Target, shikimate kinase from Thermodesulfobacteriota: MNIVLIGMAGAGKSSVGPVLAKSLARPFVDVDTLMEQDQGLSLQEIVDRKGQTAFRIYEEQTLLSLDLTGHVIATGGSAIYSELGIRHLKQSSHLVLLDVPLDLLEERVDDVDQRGLVRQDQQSFSSLYWERRPLYHRHADLIIDCSGKSITGICQVIVARLAMGSS

Starting design, a 68-residue minibinder: MRRRRRRFSREEVAELLRDLVRYKAELFRREARRLARSHDAPAQVRQVFELILSDLERSVAFLLERLR

Structure prediction before any mutation:
């Protein structure tokens, strides 16, 4: 089984992911990094040069290309929109939501576009948060309250919660 | 450990096809609205439609390969 991290930009997927992977002696994959490597462009360059539609298509195709087990996988904030991509991952993964309150996310996010946030029609970060939250909660197998926790603390909670679910 | 490719039931495929079409239509609608302000809007909208259509065909093939 993989551990897939989902959540908003600024939730800590790219900070928690590598630390969690190391603590479990598992490889780490970041879908946004895979997209950048495949395209030879940053995520923002993909959006700027090829458009939002191309970005979302590449994102879904990247999710569908994953045939992994025993990995920790970080996803971009907009991956949650791809029902097919998420259902494909769930066949071999536990989906873990890094749940961070909006006010804390807004304090953390210095460059929302750079963290894989797909902006459409100049949508505010708060509007995006409320749009995506039902999707994250619908798909998550495990929801981690990240408020007031260190990266290490979050990893310990994830490991403990996954151990309780296994028998 | 061997990785195992799981299959979808016919009911799951039907669900996923509906969701897939809705998602691609939403992508098209949002992008077409954004492009409506460009001065090459008709050609750009056609290009986006062709991209989505090609990608939709790929996604459907992915689903059908995994039908039980």

The binder's two helices lie against a mostly helical site, around target residues Thr53 to Leu64 and Tyr81 to Gln91. All structures and binding changes here are a model's predictions, not experimental observations. Substitutions are in the binder, and the partners they touch belong to the target. Each step is compared with the working design, the best so far.

Step 1 combines p.Val13Ala, p.Leu20Gln and p.Arg58Lys. Val13 has no steady partner, Leu20 grazes Glu60 and Leu84, and Arg58 rests on Gln61. Computed binding goes up, and all three are kept. Gln20 hydrogen-bonds to Glu60 and lies against Leu84, plausibly suiting this half-polar spot, while Lys58 only brushes Gln61. Binder Glu31 gains hydrogen bonds to Thr53, and binder Glu15 loses its salt bridge to Arg87.

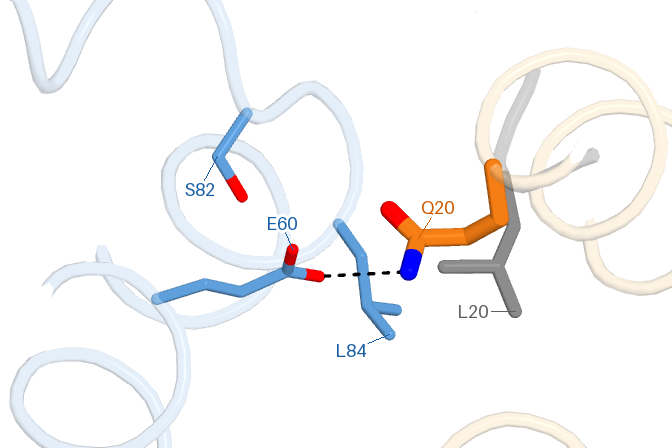
The p.Leu20Gln substitution by target Glu60, Ser82 and Leu84, with the old side chain gray, the new one orange and target residues blue. Here and below, any dashes link polar atoms that lie close in one sampled model; the text counts only contacts that most of the models share.

Step 2 makes p.Arg7Pro, p.Arg30Asp and p.Asp55Gln. Arg7 skims Gln91 and Arg30 pairs with Glu131; Asp55 touches Ile57 and hydrogen-bonds to Gln61, near the like-charged Glu60. The variant is predicted to bind far worse and is dropped. Gln55 keeps the hydrogen bond, but the Glu131 bridge and several contacts with Thr53 disappear, which may explain the decline.

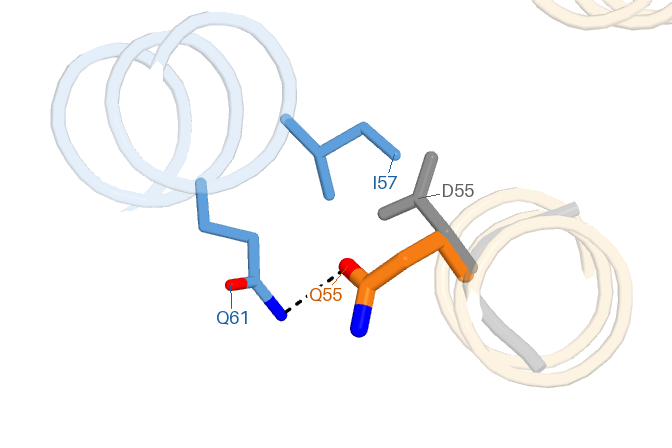
The p.Asp55Gln substitution beside target Ile57 and Gln61.

Step 3 introduces p.Leu16Met, p.Leu27Met and p.Ile52Leu. Leu16 covers Glu83, Leu84 and Arg87, Leu27 meets Arg56, and Ile52 meets Thr53. Computed binding drops sharply. Met27 adds Thr53 and Leu52 retains it, but Met16 loses Glu83 and binder Glu31 loses its bond to the Thr53 backbone. Side-chain shape may matter as well as hydrophobicity.

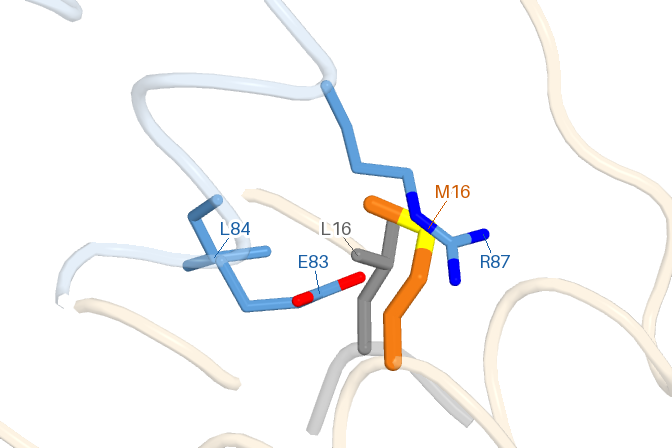
The p.Leu16Met substitution with target Glu83, Leu84 and Arg87.

In step 4, p.Arg7His, p.Tyr23Lys and p.Leu63Trp replace a light touch on Gln91, a ring against Tyr81 and Ser82, and a contact with Leu84. The predicted effect is strongly negative. The model cannot place the variant reliably, so new contacts are unknown. Lysine lacks the flat ring, and tryptophan may crowd Leu84.

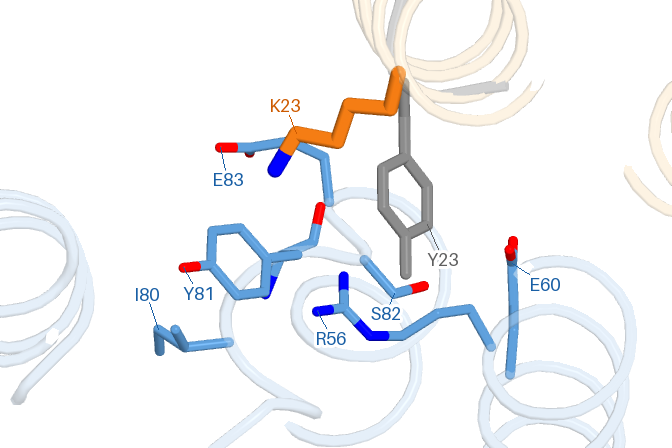
The p.Tyr23Lys variant overlaid on the earlier pose, near target Arg56, Tyr81 and Ser82.

Step 5 applies p.Gln20Glu, p.Arg30Asp and p.Arg34Ala. Gln20 bonds to Glu60, while the arginines form salt bridges with Glu131 and Asp121. The set is predicted to impair binding severely, leaving the pose uncertain. Glu20 would face another acid, a likely source of repulsion, and neither bridge could form.

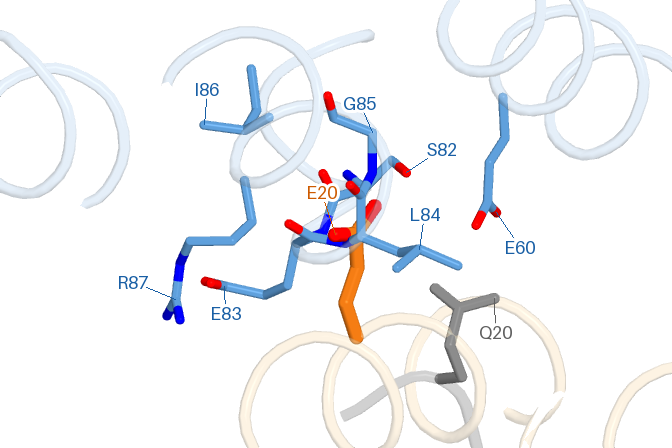
The p.Gln20Glu variant laid onto the earlier pose, near target Glu60, Glu83 and Leu84.

Step 6 tests p.Phe28Met, p.Glu31Leu and p.Ile52His. Phe28 has no regular partner, whereas Glu31 hydrogen-bonds to Thr53 and Ile52 leans on it. Computed binding goes down steeply, and no dependable complex emerges. Leucine cannot make the glutamate's side-chain hydrogen bonds, and polar histidine may fit poorly.

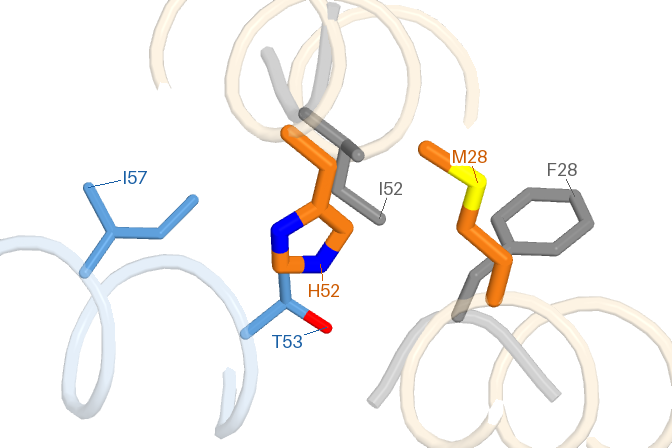
The p.Ile52His and p.Phe28Met substitutions on the earlier pose, by target Thr53 and Ile57.

Step 7 brings together p.Arg3Gln, p.Glu31Leu and p.Ile52Leu. Arg3 pairs with Asp67, and the other two residues hold Thr53. This design is predicted to bind much worse, with its position unresolved. Both variants carrying Leu31 fare badly, suggesting a need for polar bonds to Thr53, though Leu52 is also a repeat suspect.

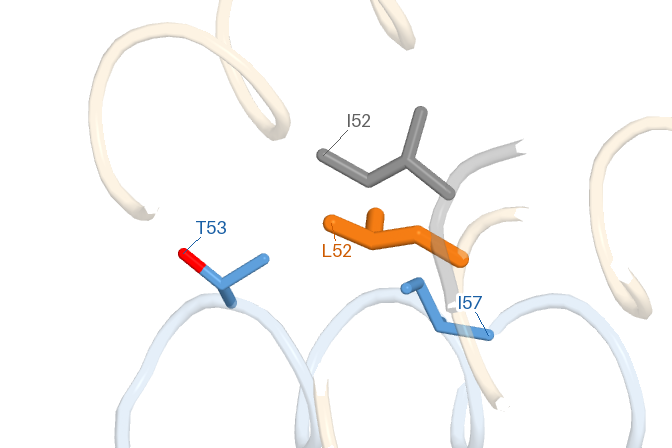
The p.Ile52Leu substitution next to target Thr53 and Ile57.

Step 8 consists of p.Glu12Gln, p.Tyr23Phe and p.Arg30Phe. Glu12 brushes Arg87, Tyr23 sits against Tyr81 and Ser82, and Arg30 bridges to Glu131. A large negative effect is predicted, without a trustworthy pose. Keeping a ring at position 23 does not suffice here; the missing hydroxyl or either other substitution could be responsible.

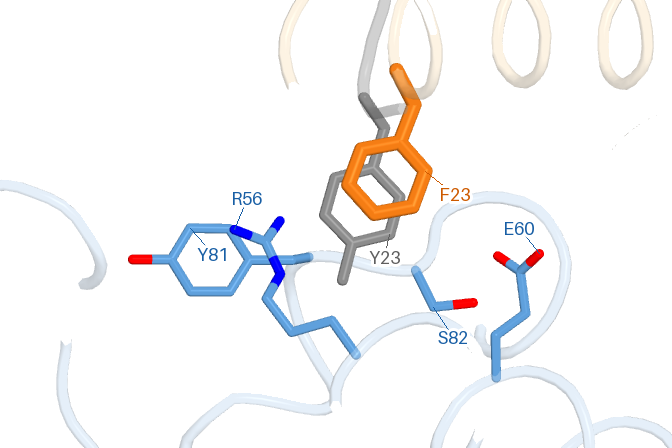
The p.Tyr23Phe substitution among target Arg56, Glu60, Tyr81 and Ser82.

In step 9, p.Tyr23Leu, p.Asp55Leu and p.Leu63Phe alter the contact with Tyr81 and Ser82, the hydrogen bond to Gln61 and the packing against Leu84. Computed binding falls heavily, and the docking is uncertain. Leu55 would put a nonpolar group beside polar Glu60 and Gln61, while Leu23 offers less surface than tyrosine.

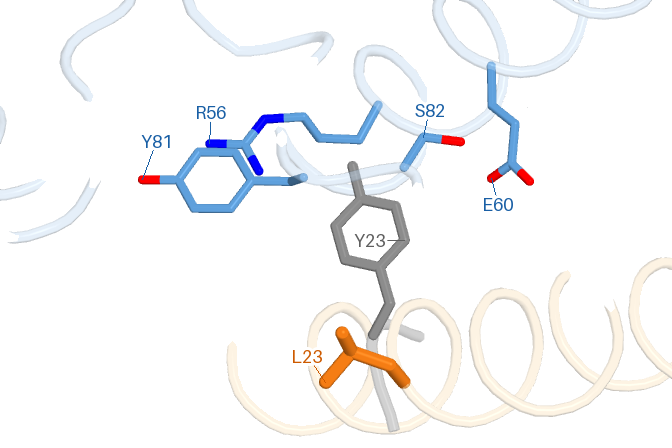
The p.Tyr23Leu variant superposed on the earlier pose, with target Arg56, Glu60, Tyr81 and Ser82.

Step 10 makes p.Phe8Leu, p.Tyr23Asp and p.Arg30Leu. Phe8 lies on Arg87 and Gln91, Tyr23 on Tyr81 and Ser82, and Arg30 pairs with Glu131. These are predicted to impair binding greatly, and no clear pose results. Removing both rings probably costs packing, and Asp23 would bring negative charge toward Glu60 and Glu83.

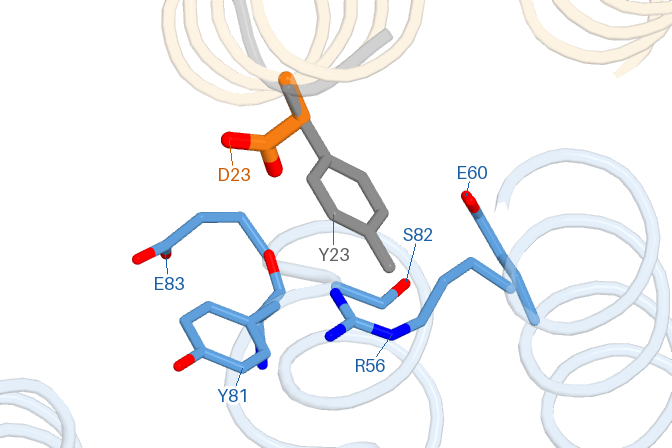
The p.Tyr23Asp variant on the earlier pose, near target Glu60, Tyr81, Ser82 and Glu83.

Step 11 combines p.Lys24Arg, p.Ser59Arg and p.Phe62Ile. Lys24 touches Ile57 and pairs with Glu60, Ser59 skims Glu60 and Leu84, and Phe62 spans Leu64, Leu84 and His88. The predicted effect is sharply negative, with no reliable placement. Arginine may be too large for the serine's space, and isoleucine too short to cover the ring's patch.

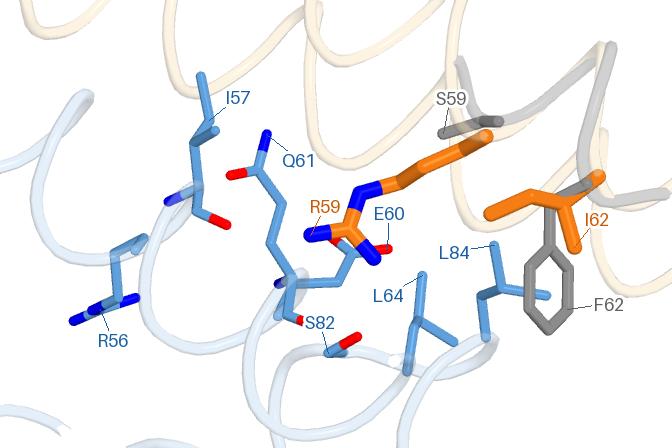
The p.Phe62Ile and p.Ser59Arg substitutions overlaid on the earlier pose, by target Glu60, Leu64 and Leu84.

Step 12 introduces p.Arg6Gln, p.Leu16Gln and p.Arg34Lys. Arg6 contacts Gln91, Leu16 covers Glu83, Leu84 and Arg87, and Arg34 bridges to Asp121. Computed binding goes far down, and the arrangement is unresolved. One possible cause is that polar Gln16 makes a poor partner for Leu84.

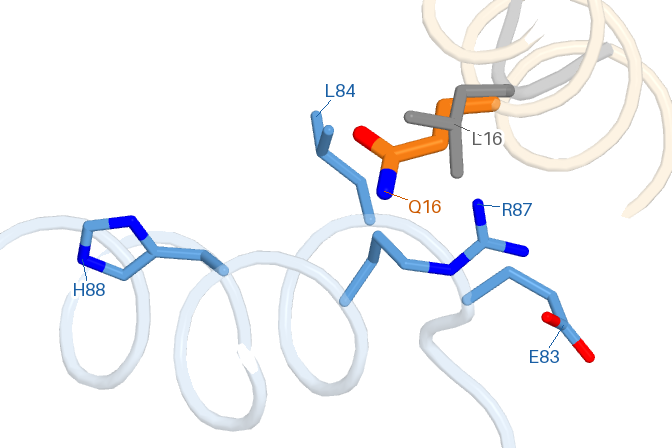
The p.Leu16Gln variant on the earlier pose, beside target Glu83, Leu84, Arg87 and His88.

Step 13 applies p.Arg7Pro, p.Arg30Asp and p.Ile52Val, at residues that graze Gln91, pair with Glu131 and rest on Thr53, respectively. The set is predicted to improve binding and enters the working design. Pro7 has no steady partner, Asp30 brushes Gln120, and Val52 lightly touches Thr53 and Ile57. Elsewhere, binder Arg5 pairs with Asp67, the Arg6 backbone bonds to Gln91, and Arg66 bonds to His88. The Glu131 bridge is thus dispensable. Step 2 differs only in having Gln55 and Ile52, so the smaller valine, the retained Asp55 or both may let the helices settle better.

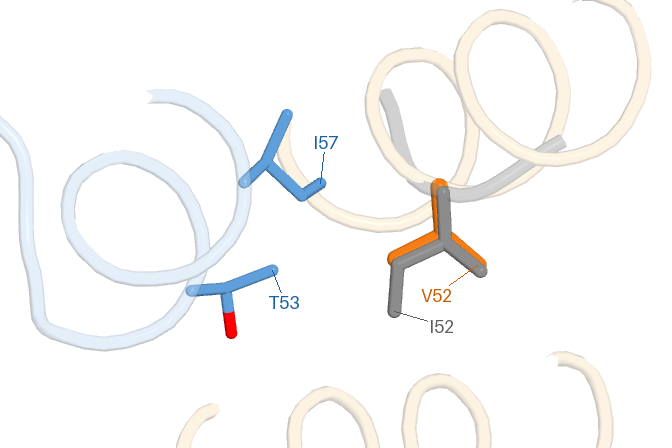
The p.Ile52Val substitution by target Thr53 and Ile57.

Step 14 tests p.Arg6Lys, p.Leu27Lys and p.Asp55Phe. Arg6 engages Gln91, Leu27 lies against Thr53 and Arg56, and Asp55 bonds to Gln61. The variant is predicted to bind far worse and cannot be positioned with confidence. Lys27 may repel Arg56, and Phe55 adds bulk without a hydrogen-bonding group.

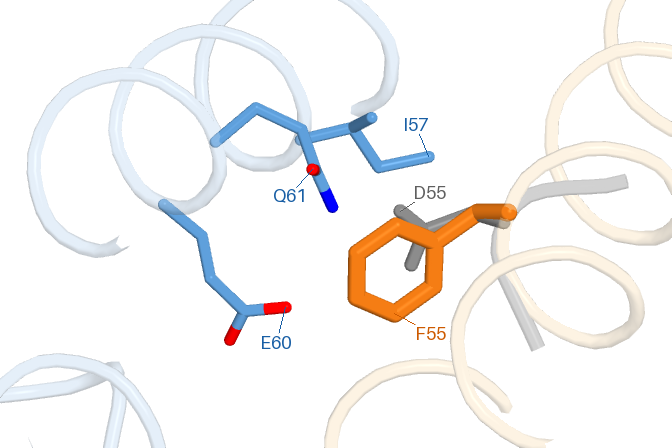
The p.Asp55Phe variant laid onto the earlier pose, with target Ile57, Glu60 and Gln61.

In step 15, p.Leu16Phe, p.Leu27His and p.Asp55Tyr put rings in place of residues touching Leu84, Arg56 and Gln61, respectively, among other partners. Computed binding goes down sharply, with no settled pose. Larger, rigid side chains at these close contacts could hold the surfaces apart.

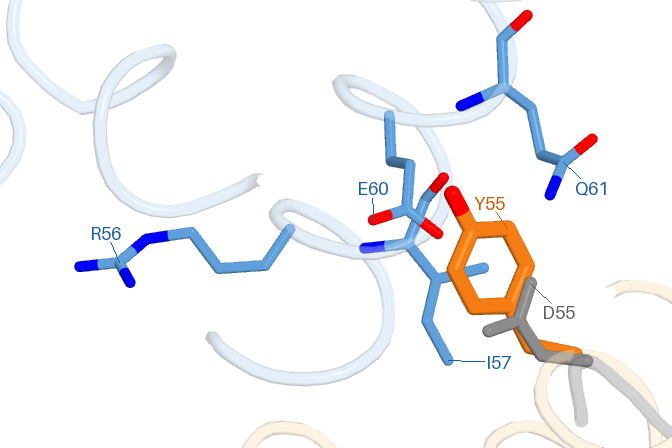
The p.Asp55Tyr variant on the earlier pose, among target Arg56, Ile57, Glu60 and Gln61.

Step 16 makes p.Asp19Leu, p.Ala32Val and p.Glu57Ala. Asp19 presses against the like-charged Glu83, and the other two have no steady partners. The predicted effect is positive, and all three are carried forward. Leu19 still contacts Glu83, so relief of repulsion is a likely contributor, although it is not tested alone. Binder Glu31 adds a hydrogen bond to the Gln52 backbone, while some contacts with His88 and Gln91 are lost.

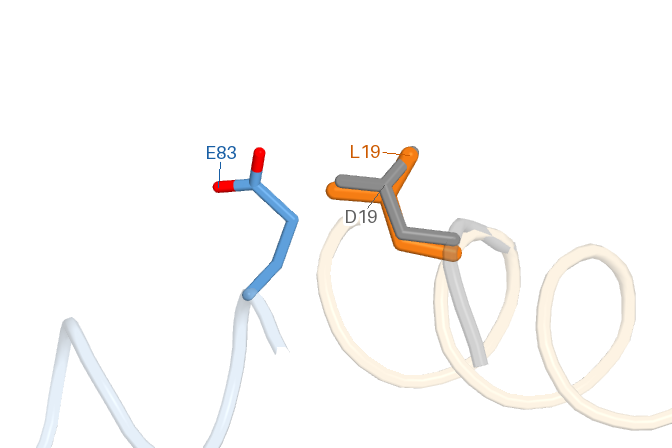
The p.Asp19Leu substitution against target Glu83.

Step 17 combines p.Phe28Thr, p.Leu51Val and p.Asp55Ile. Phe28 now grazes Thr53, Leu51 covers Ala54 and Ile57, and Asp55 bonds to Gln61. These are predicted to impair binding badly, leaving the pose in doubt. Ile55 cannot supply that bond, and all three newcomers are beta-branched, which tends to disfavor helices.

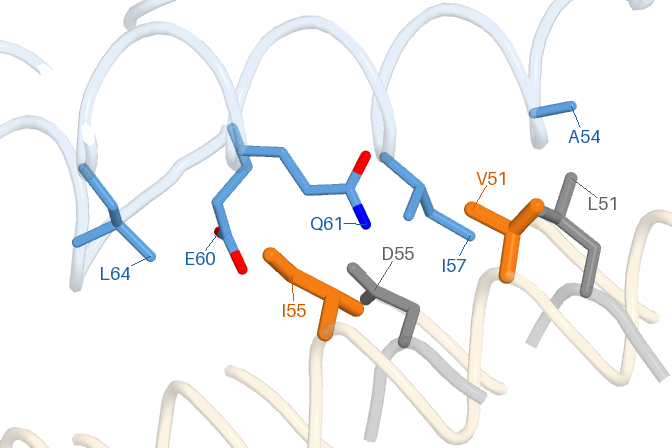
The p.Asp55Ile and p.Leu51Val substitutions near target Ala54, Ile57, Glu60 and Gln61.

Step 18 introduces p.Phe8Leu, p.Leu51Ala and p.Leu63Phe. Phe8 rests on Arg87, Leu51 on Ala54 and Ile57, and Leu63 on Leu84. The design is predicted to bind much worse, and its placement is unreliable. Ala51 probably leaves a gap, while Phe63 may be too bulky.

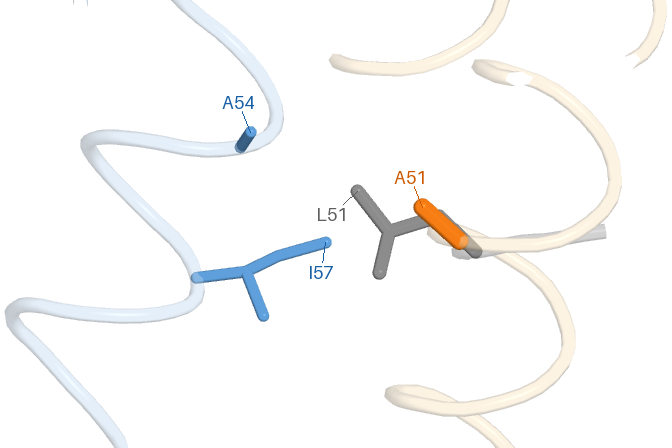
The p.Leu51Ala variant superposed on the earlier pose, by target Ala54 and Ile57.

Step 19 applies p.Arg5Pro, p.Lys24Leu and p.Asp55Gln. Arg5 now skims Ser92, Lys24 touches Ile57 and pairs with Glu60, and Asp55 bonds to Gln61. Computed binding is essentially unchanged, so the working design stays. Pro5 brushes Gln91, Leu24 keeps only Ile57, and Gln55 hydrogen-bonds to both Glu60 and Gln61, perhaps offsetting the lost salt bridge. Despite step 2, glutamine can therefore be tolerated at position 55.

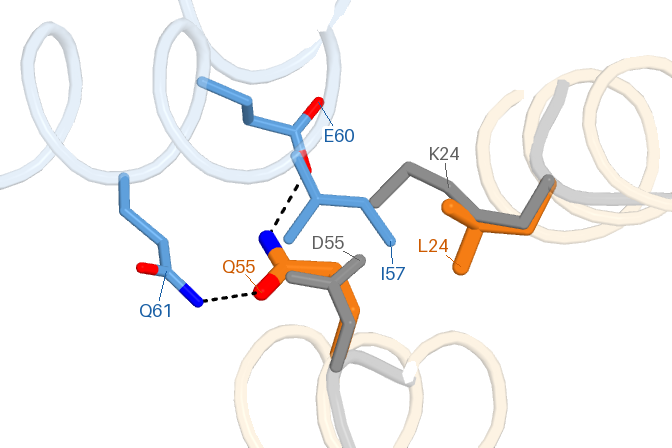
The p.Asp55Gln and p.Lys24Leu substitutions with target Ile57, Glu60 and Gln61.

The best design carries the substitutions of steps 1, 13 and 16, and is predicted to bind far better than the start, with a confidently modelled interface.

Final design: MRRRRRPFSREEAAELLRLQVRYKAELFRDEVRRLARSHDAPAQVRQVFELVLSDLAKSVAFLLERLR

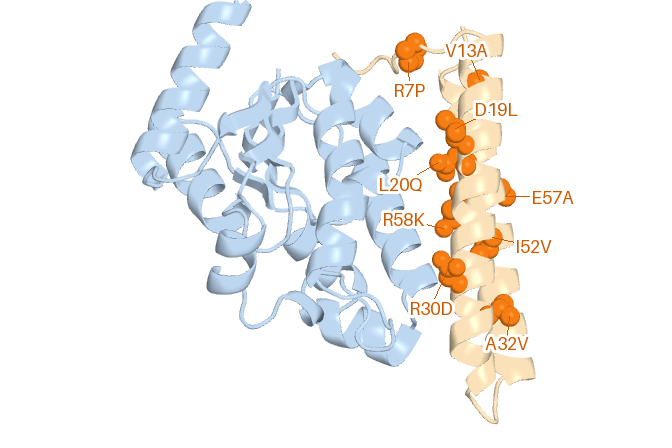
The final complex, with the target pale blue, the binder pale orange and side chains that differ from the start as orange spheres.

Because substitutions always come in groups, preferences at single positions are inferences. The predictions favor snug nonpolar packing: binder Leu16, Phe62 and Leu63 around target Leu84, Leu51 on Ala54 and Ile57, and Leu27 on Thr53 and Arg56. They also favor binder Phe8 against Arg87, Tyr23 against Tyr81 and Ser82, and the compact Val52 near Thr53.

The polar contacts they favor are binder Glu31 bonding to Thr53 and the Gln52 backbone, Gln20 and Lys24 facing Glu60, and a modest hydrogen-bonding side chain at position 55 for Gln61. The modelled results argue against acids at binder positions 19 and 20, nonpolar replacements at 31 and 55, aromatic bulk at 16, 55 and 63, shortening Leu51, and replacing Tyr23. The peripheral salt bridge to target Glu131 can be given up.